# A nanobody on the helix and sheet of an RNase P protein

The surface this nanobody covered on the ribonuclease P protein component from Eggerthellaceae comprised a helix near the N-terminus, the neighbouring strands and a lysine-bearing turn. All structures and effects described here were computed, not determined by experiment.

Target sequence: MRNTIKSSTEISSIFTHGKRYNTSGMTLIVLDAQHGPSGRVAFIAGKKNGNAVWRNAAKRRMRALCADFGGSISGLDIVFLAKRRILQLPYQKLQNEGMKIMRSLRKEEAQRNEQEA

Starting nanobody, 117 residues: EVQLVESGGGLVQTGGSLRLSCTASGSLSSALYMGWYRQVPGTQYELVAGIIVDGTIIYEDSVKGRFTISRDNAKNTLYLQMNSLKPEDTGMYYCAGDWESQTWASWGQGTQVTVSS

In silico complex, binder last:
Amino acid sequence: MRNTIKSSTEISSIFTHGKRYNTSGMTLIVLDAQHGPSGRVAFIAGKKNGNAVWRNAAKRRMRALCADFGGSISGLDIVFLAKRRILQLPYQKLQNEGMKIMRSLRKEEAQRNEQEA
Amino acid sequence: EVQLVESGGGLVQTGGSLRLSCTASGSLSSALYMGWYRQVPGTQYELVAGIIVDGTIIYEDSVKGRFTISRDNAKNTLYLQMNSLKPEDTGMYYCAGDWESQTWASWGQGTQVTVSS
Repeated sequence: MRNTIKSSTEISSIFTHGKRYNTSGMTLIVLDAQHGPSGRVAFIAGKKNGNAVWRNAAKRRMRALCADFGGSISGLDIVFLAKRRILQLPYQKLQNEGMKIMRSLRKEEAQRNEQEA
Repeated sequence: EVQLVESGGGLVQTGGSLRLSCTASGSLSSALYMGWYRQVPGTQYELVAGIIVDGTIIYEDSVKGRFTISRDNAKNTLYLQMNSLKPEDTGMYYCAGDWESQTWASWGQGTQVTVSS
């Protein structure tokens, strides 16, 4: 189960202050959690890349990938942004690339929490 | 790196109007996010208005109905039309934008808006 970012203002902050991590099929944009210690996620598919059918399918794929990654990361707000090719690439490729980023982020957050303790 | 240059600031009386412009060195049509922020020195940046790649337009509550964000892709320019200006709208106004090719968002150097009583 994952917490969803509902505030447009908070999503805007992720775009302007967050760090981008690119993969072949999606971009992850990561910012420290803006609302409490729980991590949250949002899924965005741009109108330039496709119609409503494509956008819905792209978001569904990113939701499935996020679940495979173990959901949100405590302490982080993450935007998943679809690239045009997300529906053309093998699911396992998307899974492997995204997992590398998510593991690295979990490790960094674990280290930061240890230093704060 | 995409460069952003704001213009159109100035001194205006309460009730007046200004139009801010932000010219980008990169294509606005490829931006993941474009937005306007404002700051009074010594305070946090406040979102004024933004456009997300999925077509969502965001306004800060205190400017809704008075300010309009728009863009002209042919001129590669983002606009902020500010009507019914109030003294509390005084601040340095910044354009910010997010492109996939960059790790961090680009920010302009700002344009001053001063609303006198």

Numbering is sequential along each chain, without an antibody scheme. On the target, the helix presented Ser8, Ser12, Phe15 and Thr16, the strands contributed Lys19, Arg20, Ile44 and Leu81, and Gly46 led into Lys47 and Lys48. Substituted residues are always the binder's, and the partners they touched are the target's. Each variant was built on, and compared with, the best design so far, the incumbent.

## The CDR2 and CDR3 contacts

The first variant combined Asp54→Leu in CDR2 with Asp98→Asn in CDR3. Asp54 had rested against Ile44, while Asp98 lay on Phe15 and formed a salt bridge with Arg20. Binding was predicted to be severely impaired, and no reliable pose emerged. Removing two negative charges opposite a basic surface may have been costly, but the substitutions could not be separated.

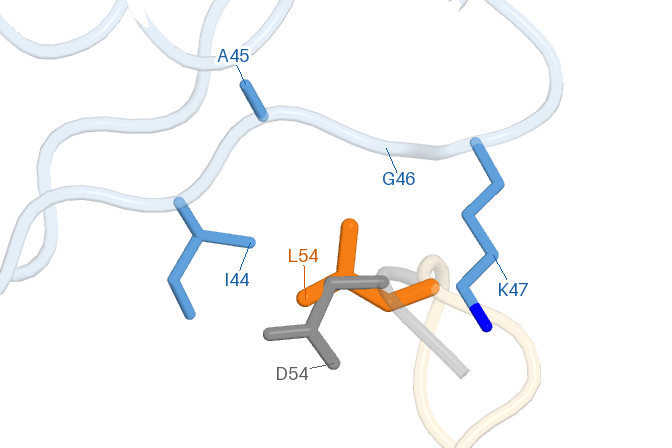
Asp54→Leu near target Ile44, Gly46 and Lys47, with the old side chain gray, the new one orange and target residues blue. Throughout, dashed lines are the polar contacts of just the one model drawn; only those that persist from model to model count as bonds in the text.

Val53→His and Ile58→Tyr both lay in CDR2. Val53 had touched Gly46 and made a backbone hydrogen bond with Lys47, and Ile58 had leaned on Ser8. Interaction with the target was strongly disfavoured in the prediction. The complex was too uncertain to read, though either ring might have crowded a site previously filled by an aliphatic side chain.

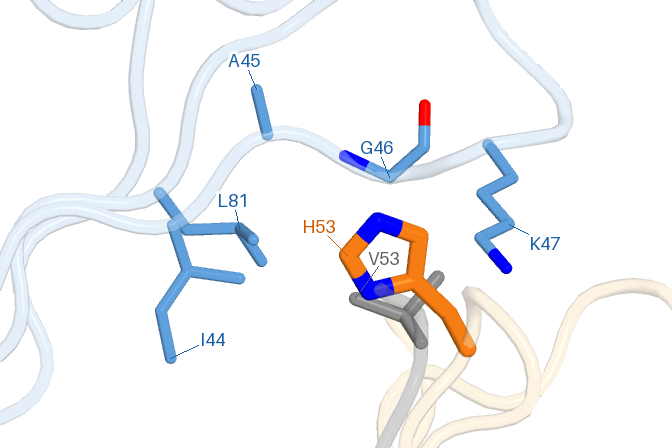
Val53→His laid onto the earlier design's pose, near target Ile44, Gly46, Lys47 and Leu81.

Asp98→Glu and Glu100→Asp exchanged the lengths of two CDR3 acids. Asp98 had paired with Arg20, and Glu100 had paired with Lys83 while hydrogen-bonding to Asn22 through backbone. Predicted engagement faded sharply, leaving no dependable arrangement. Since charge was conserved, reach or loop shape presumably mattered at one or both positions.

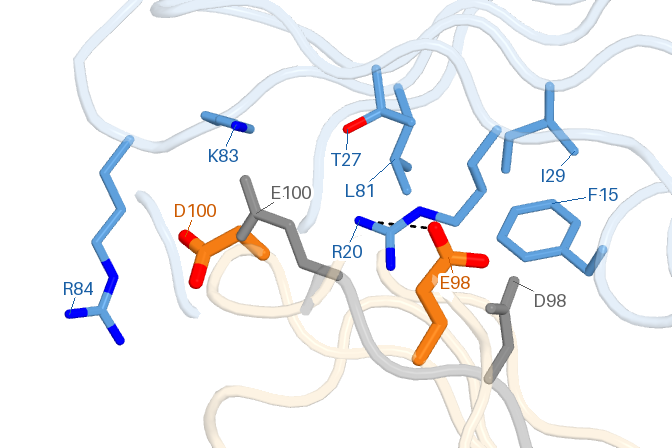
Asp98→Glu and Glu100→Asp with target Phe15, Arg20 and Lys83.

Next came Ser30→Arg in CDR1, where the serine had only grazed Lys48, and Ile58→Val, shortening the side chain on Ser8. Swapping these in gave a stronger predicted binder, which became the incumbent. Val58 still sat on Ser8, and Arg30 found no persistent partner. The contacts did not explain the gain or show which substitution supplied it.

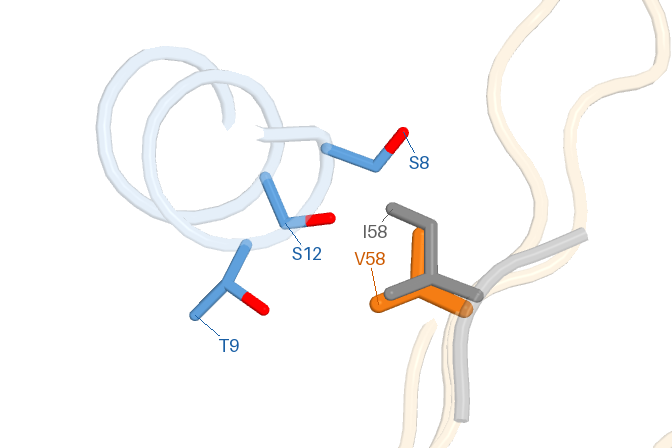
Ile58→Val beside target Ser8, Thr9 and Ser12.

## The Arg20 strand and the face around Phe15

Thr103→Tyr altered a CDR3 residue that lay against Lys19 and paired its backbone with that of Arg20. In the modelled complex, the variant bound far less favourably than the incumbent and had no well-defined position. Threonine's β-branched side chain suits an extended backbone, and a large ring may have disturbed this strand-like pairing.

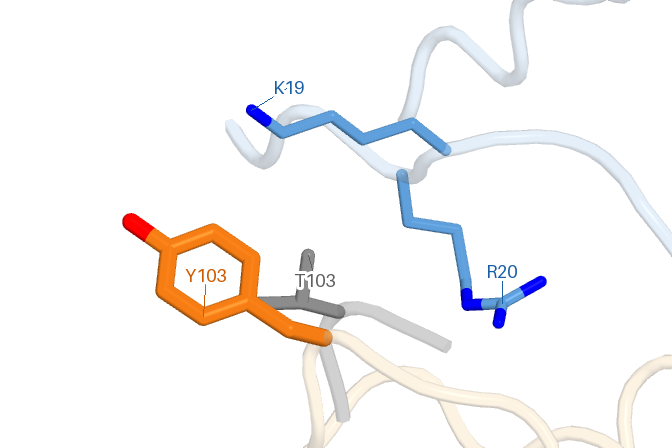
Thr103→Tyr laid onto the earlier design's pose, beside target Lys19 and Arg20.

Ile52→Gly removed the CDR2 side chain that covered Ile11 and Phe15 on the helix. Binding-wise, the variant was predicted to be badly impaired, and it could not be placed with confidence. Glycine probably left a hydrophobic gap while also loosening the loop.

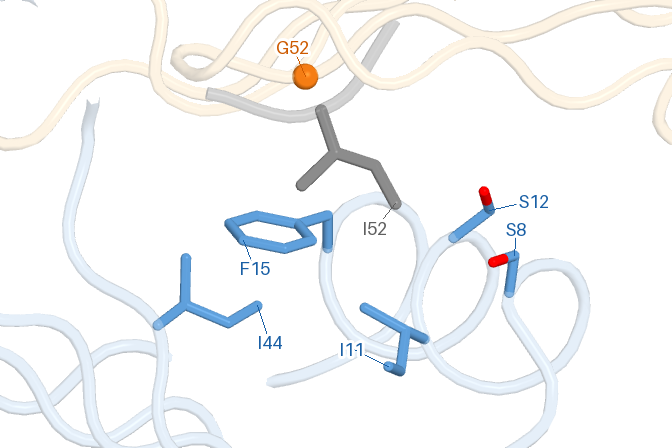
Ile52→Gly laid onto the earlier design's pose, near target Ser8, Ile11 and Phe15.

Asp98→Trp put an indole where the aspartate had touched Phe15 and formed its salt bridge with Arg20. Under this substitution, the predicted interaction was heavily disfavoured. There was no trustworthy pose to inspect, but the largest side chain may simply not have fitted between those residues.

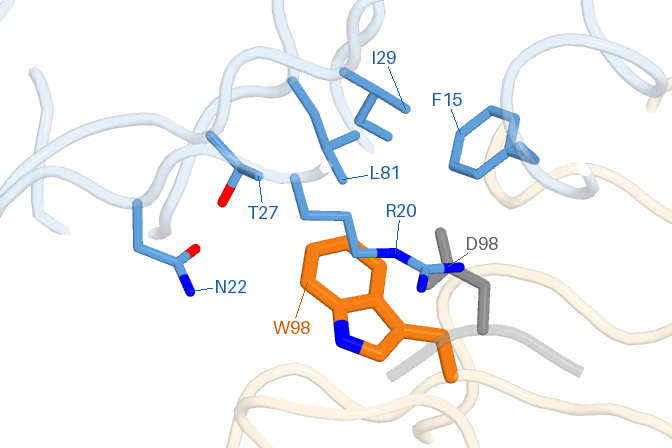
Asp98→Trp among target Phe15, Arg20, Ile29 and Leu81.

Leu32→Tyr in CDR1 came with Gln102→Asn in CDR3. Leu32 had nestled against Phe15 and Leu81, and Gln102 had made a backbone hydrogen bond to Arg20. Computed engagement fell away steeply, and the binder's placement became uncertain. A bulky, hydroxyl-bearing ring could have suited that nonpolar patch poorly, although the shorter amide could also have contributed.

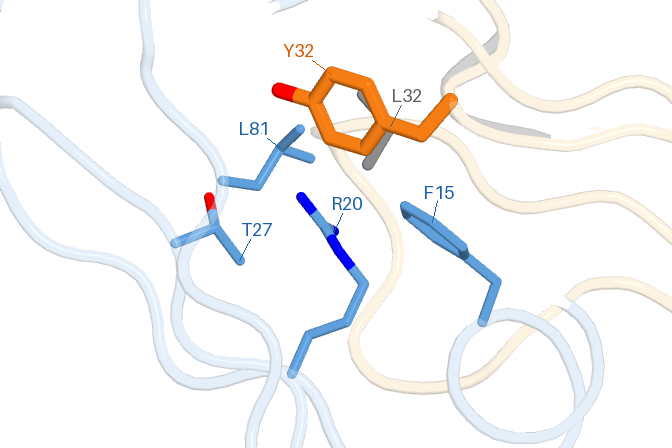
Leu32→Tyr near target Phe15, Arg20 and Leu81.

Asp98→Trp was then paired with Ala105→Val, again replacing the partner of Phe15 and Arg20 and also enlarging the CDR3 residue on Thr16. Together they left a much weaker predicted binder with no settled pose. Tryptophan alone had done as much, so this said little about valine except that it offered no rescue.

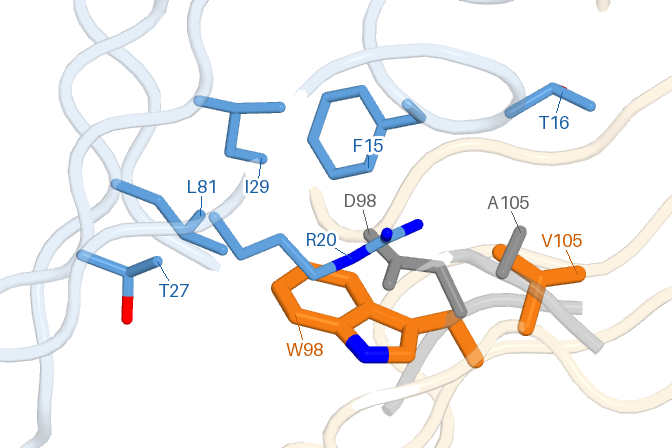
Asp98→Trp and Ala105→Val with target Phe15, Thr16 and Arg20.

Val53→Arg and Ala105→Ile enlarged the residues lying against Gly46 and Lys47 and against Thr16, respectively. The modelled variant bound much less favourably than the incumbent, without a credible arrangement. Arginine might have been repelled by the nearby target lysines, or isoleucine might have pushed CDR3 off the helix.

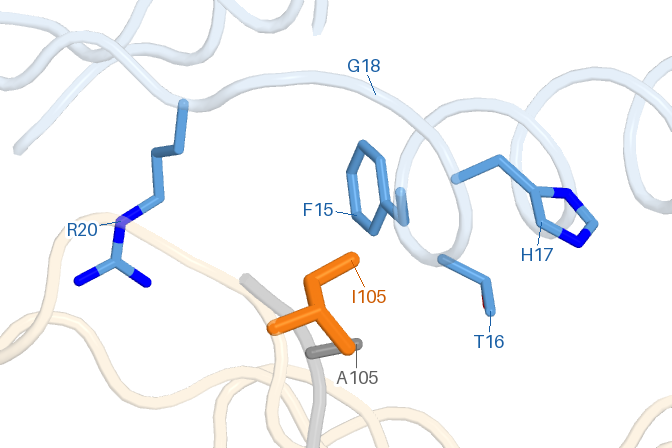
Ala105→Ile beside target Phe15, Thr16 and His17.

Leu32→Phe tested a plain aromatic ring in place of the leucine on Phe15 and Leu81. Predicted binding was impaired. Phe32 kept both partners and also reached Arg20, so the added contact brought no net benefit. The site seemed to prefer an aliphatic shape, which would also fit the earlier tyrosine variant.

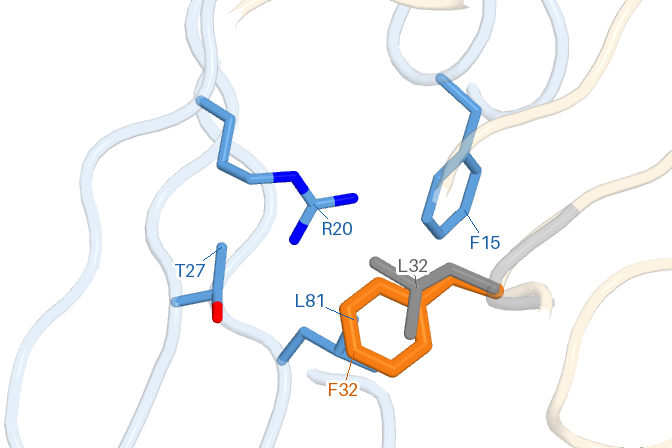
Leu32→Phe against target Phe15, Arg20 and Leu81.

Leu32→Ile and Asp98→Asn changed two neighbours of Phe15, the first also touching Leu81 and the second paired with Arg20. The predicted interaction was essentially unaffected, and the incumbent stayed. Ile32 retained leucine's partners, while Asn98 gave up the salt bridge and hydrogen-bonded to the backbone of Phe15. Elsewhere, binder Glu100 lost its salt bridge to Lys83 and gained a backbone hydrogen bond to Arg20. Charge at position 98 thus seemed dispensable, at least here, which cast some suspicion on Asp54→Leu in the first variant.

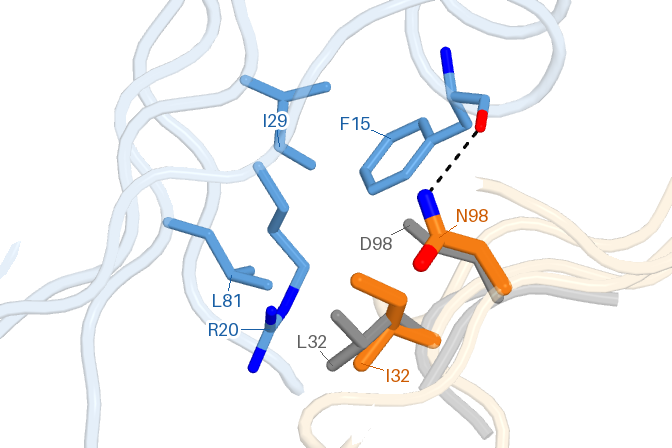
Leu32→Ile and Asp98→Asn with target Phe15, Arg20, Ile29 and Leu81.

## The rim of the interface

Thr56→Ala trimmed a CDR2 residue that only brushed Ser8. Engagement was predicted to drop drastically, and no convincing pose remained. So faint a contact could not account for this, and the threonine may instead have supported the loop's shape.

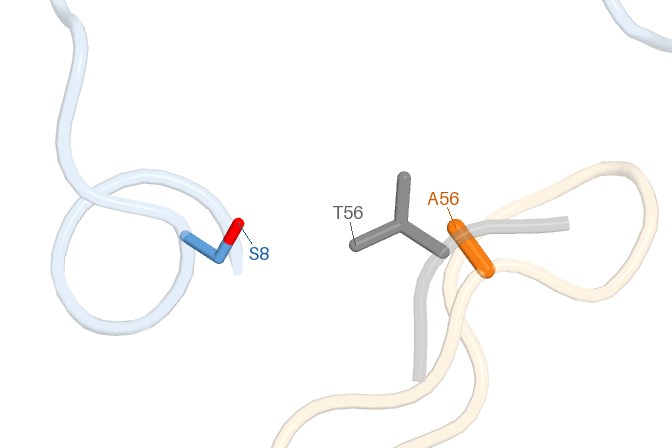
Thr56→Ala laid onto the earlier design's pose, near target Ser8.

Glu100→Asp shortened the acid that contacted Asn22 and Lys83, while Ala105→Ser added a hydroxyl against Thr16. Swapping in the pair produced a far weaker predicted binder whose position was unresolved. Both variants carrying Asp100 had now fared poorly, as had all three altered at Ala105, but neither position had been changed alone.

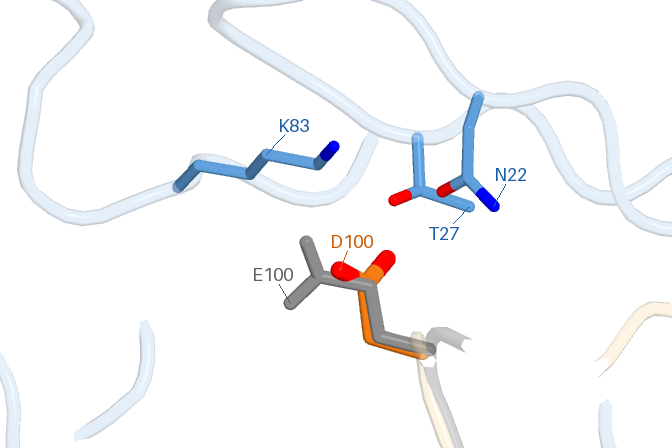
Glu100→Asp laid onto the earlier design's pose, near target Asn22, Thr27 and Lys83.

Trp104→Arg replaced the CDR3 ring that lay over Gly18 and Lys19, at a position also making a backbone hydrogen bond to Arg20. In the model, the variant bound far less favourably than the incumbent. Arg104 merely skimmed Arg20, and the binder also lost the contacts from Thr103 to Lys19 and from Glu100 to Asn22. A broad ring can cover a glycine and the aliphatic stem of a lysine, whereas arginine probably met repulsion from the two basic residues.

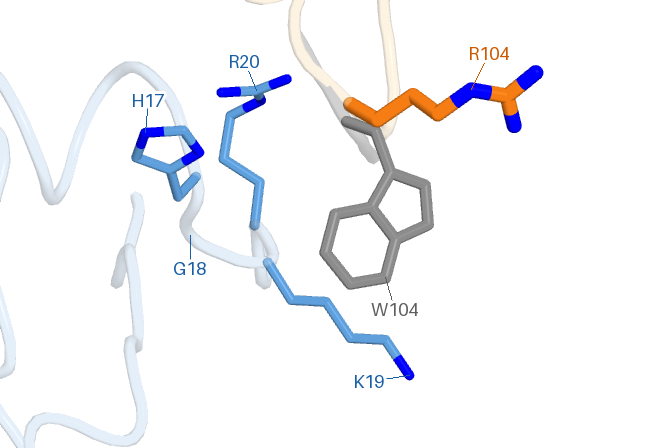
Trp104→Arg beside target Gly18, Lys19 and Arg20.

Ser29→Tyr in CDR1 and Gly55→Thr in CDR2 enlarged residues that had scarcely reached Lys48 and Lys47, respectively. Binding-wise, the variant was predicted to be improved, and it became the incumbent. Tyr29 lay along Lys48 and made a backbone hydrogen bond to it, while Thr55 rested on Lys47. The binder's Asp54 shifted its contact from Ile44 to Gly46, which Val53 released. Covering the lysine stems without adding positive charge plausibly helped, though neither substitution could be credited alone.

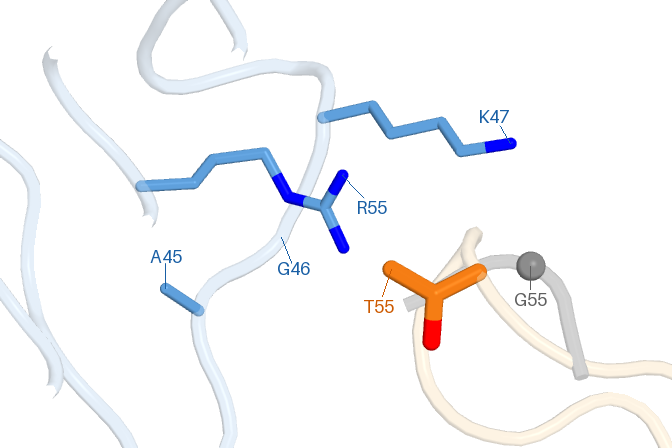
Gly55→Thr near target Gly46, Lys47 and Arg55.

## CDR3 against the sheet

Asp98→Leu replaced the acid that lay on Phe15 and paired with Arg20 by a nonpolar side chain of similar shape. Interaction was strongly favoured in the prediction, and this variant took over as incumbent. Leu98 touched Phe15 and Arg20 and extended to the target's Ile29. The gain came despite losing that salt bridge, along with Glu100's salt bridge to Lys83 and hydrogen bond to Asn22. The site was apparently a largely hydrophobic pocket, where burying a carboxylate had been costly and where leucine fitted but tryptophan was too large.

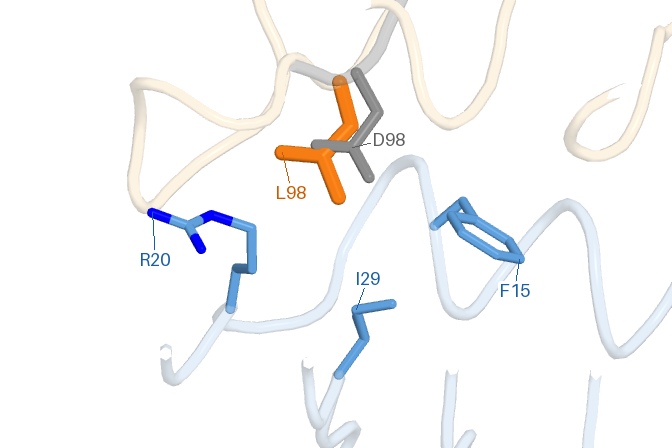
Asp98→Leu among target Phe15, Arg20 and Ile29.

Leu98→Val shortened the side chain that now spanned Phe15, Arg20 and Ile29. Predicted engagement weakened, so leucine was kept. Val98 reached only Phe15, and binder Val53 lost contact with Ile44. Glu100 regained its salt bridge to Lys83, but that did not compensate. The pocket seemed to need leucine's reach as well as its nonpolar character.

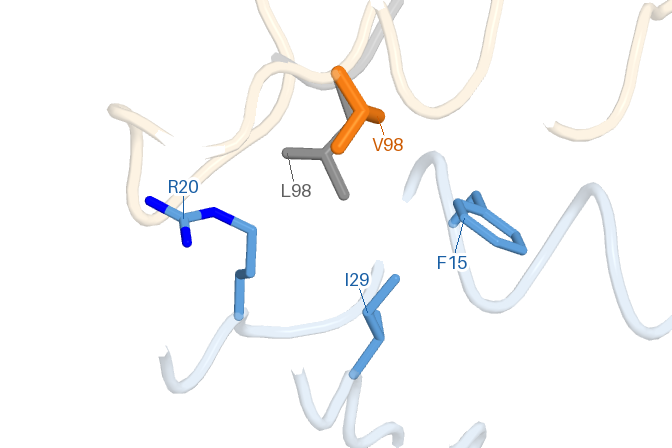
Leu98→Val with target Phe15, Arg20 and Ile29.

Thr103→Val exchanged a hydroxyl for a methyl on the residue that lay against Lys19 and paired with the Arg20 backbone. The swap left an about equally good predicted binder, and the incumbent was retained. Val103 preserved both interactions. Taken with the tyrosine variant, this suggested that a compact, β-branched shape mattered more than the hydroxyl.

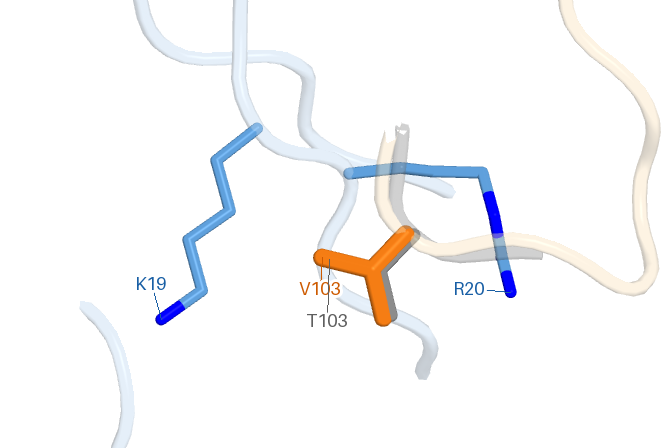
Thr103→Val beside target Lys19 and Arg20.

## The assembled complex

The best design overall carried Ser29→Tyr, Ser30→Arg, Gly55→Thr, Ile58→Val and Asp98→Leu. It was predicted to bind far better than the starting nanobody, with a confidently modelled interface.

Final sequence: EVQLVESGGGLVQTGGSLRLSCTASGSLYRALYMGWYRQVPGTQYELVAGIIVDTTIVYEDSVKGRFTISRDNAKNTLYLQMNSLKPEDTGMYYCAGLWESQTWASWGQGTQVTVSS

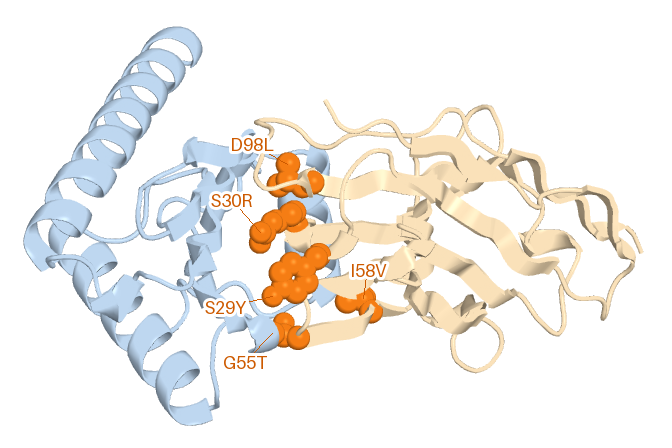
The whole final complex, with the target pale blue, the binder pale orange and side chains that differ from the start as orange spheres.

## What this target wants

The predictions favoured well-fitted aliphatic side chains around the target's Phe15: binder Leu32 towards Leu81, Ile52 towards Ile11 and, above all, Leu98 reaching Arg20 and Ile29. Binder Tyr33 and Tyr37, never varied, hydrogen-bonded to Ser12 and Thr16 on the helix.

Along the target's Gly18 to Arg20, the models favoured CDR3 backbone hydrogen bonding, with threonine or valine at binder position 103 and tryptophan at 104. At the rim, they favoured Tyr29 and Thr55, tested together, against the target's Lys48 and Lys47.

They argued against aromatic bulk at binder positions 32, 98 and 103, against trimming Ile52, Thr56 or Leu98, and against arginine at 104. Changes to Val53, Asp54, Glu100, Gln102 and Ala105 appeared only in poorly faring pairs, so caution there is less firmly grounded. Basic as this surface was, filling its nonpolar pocket was predicted to be worth more than keeping the salt bridges.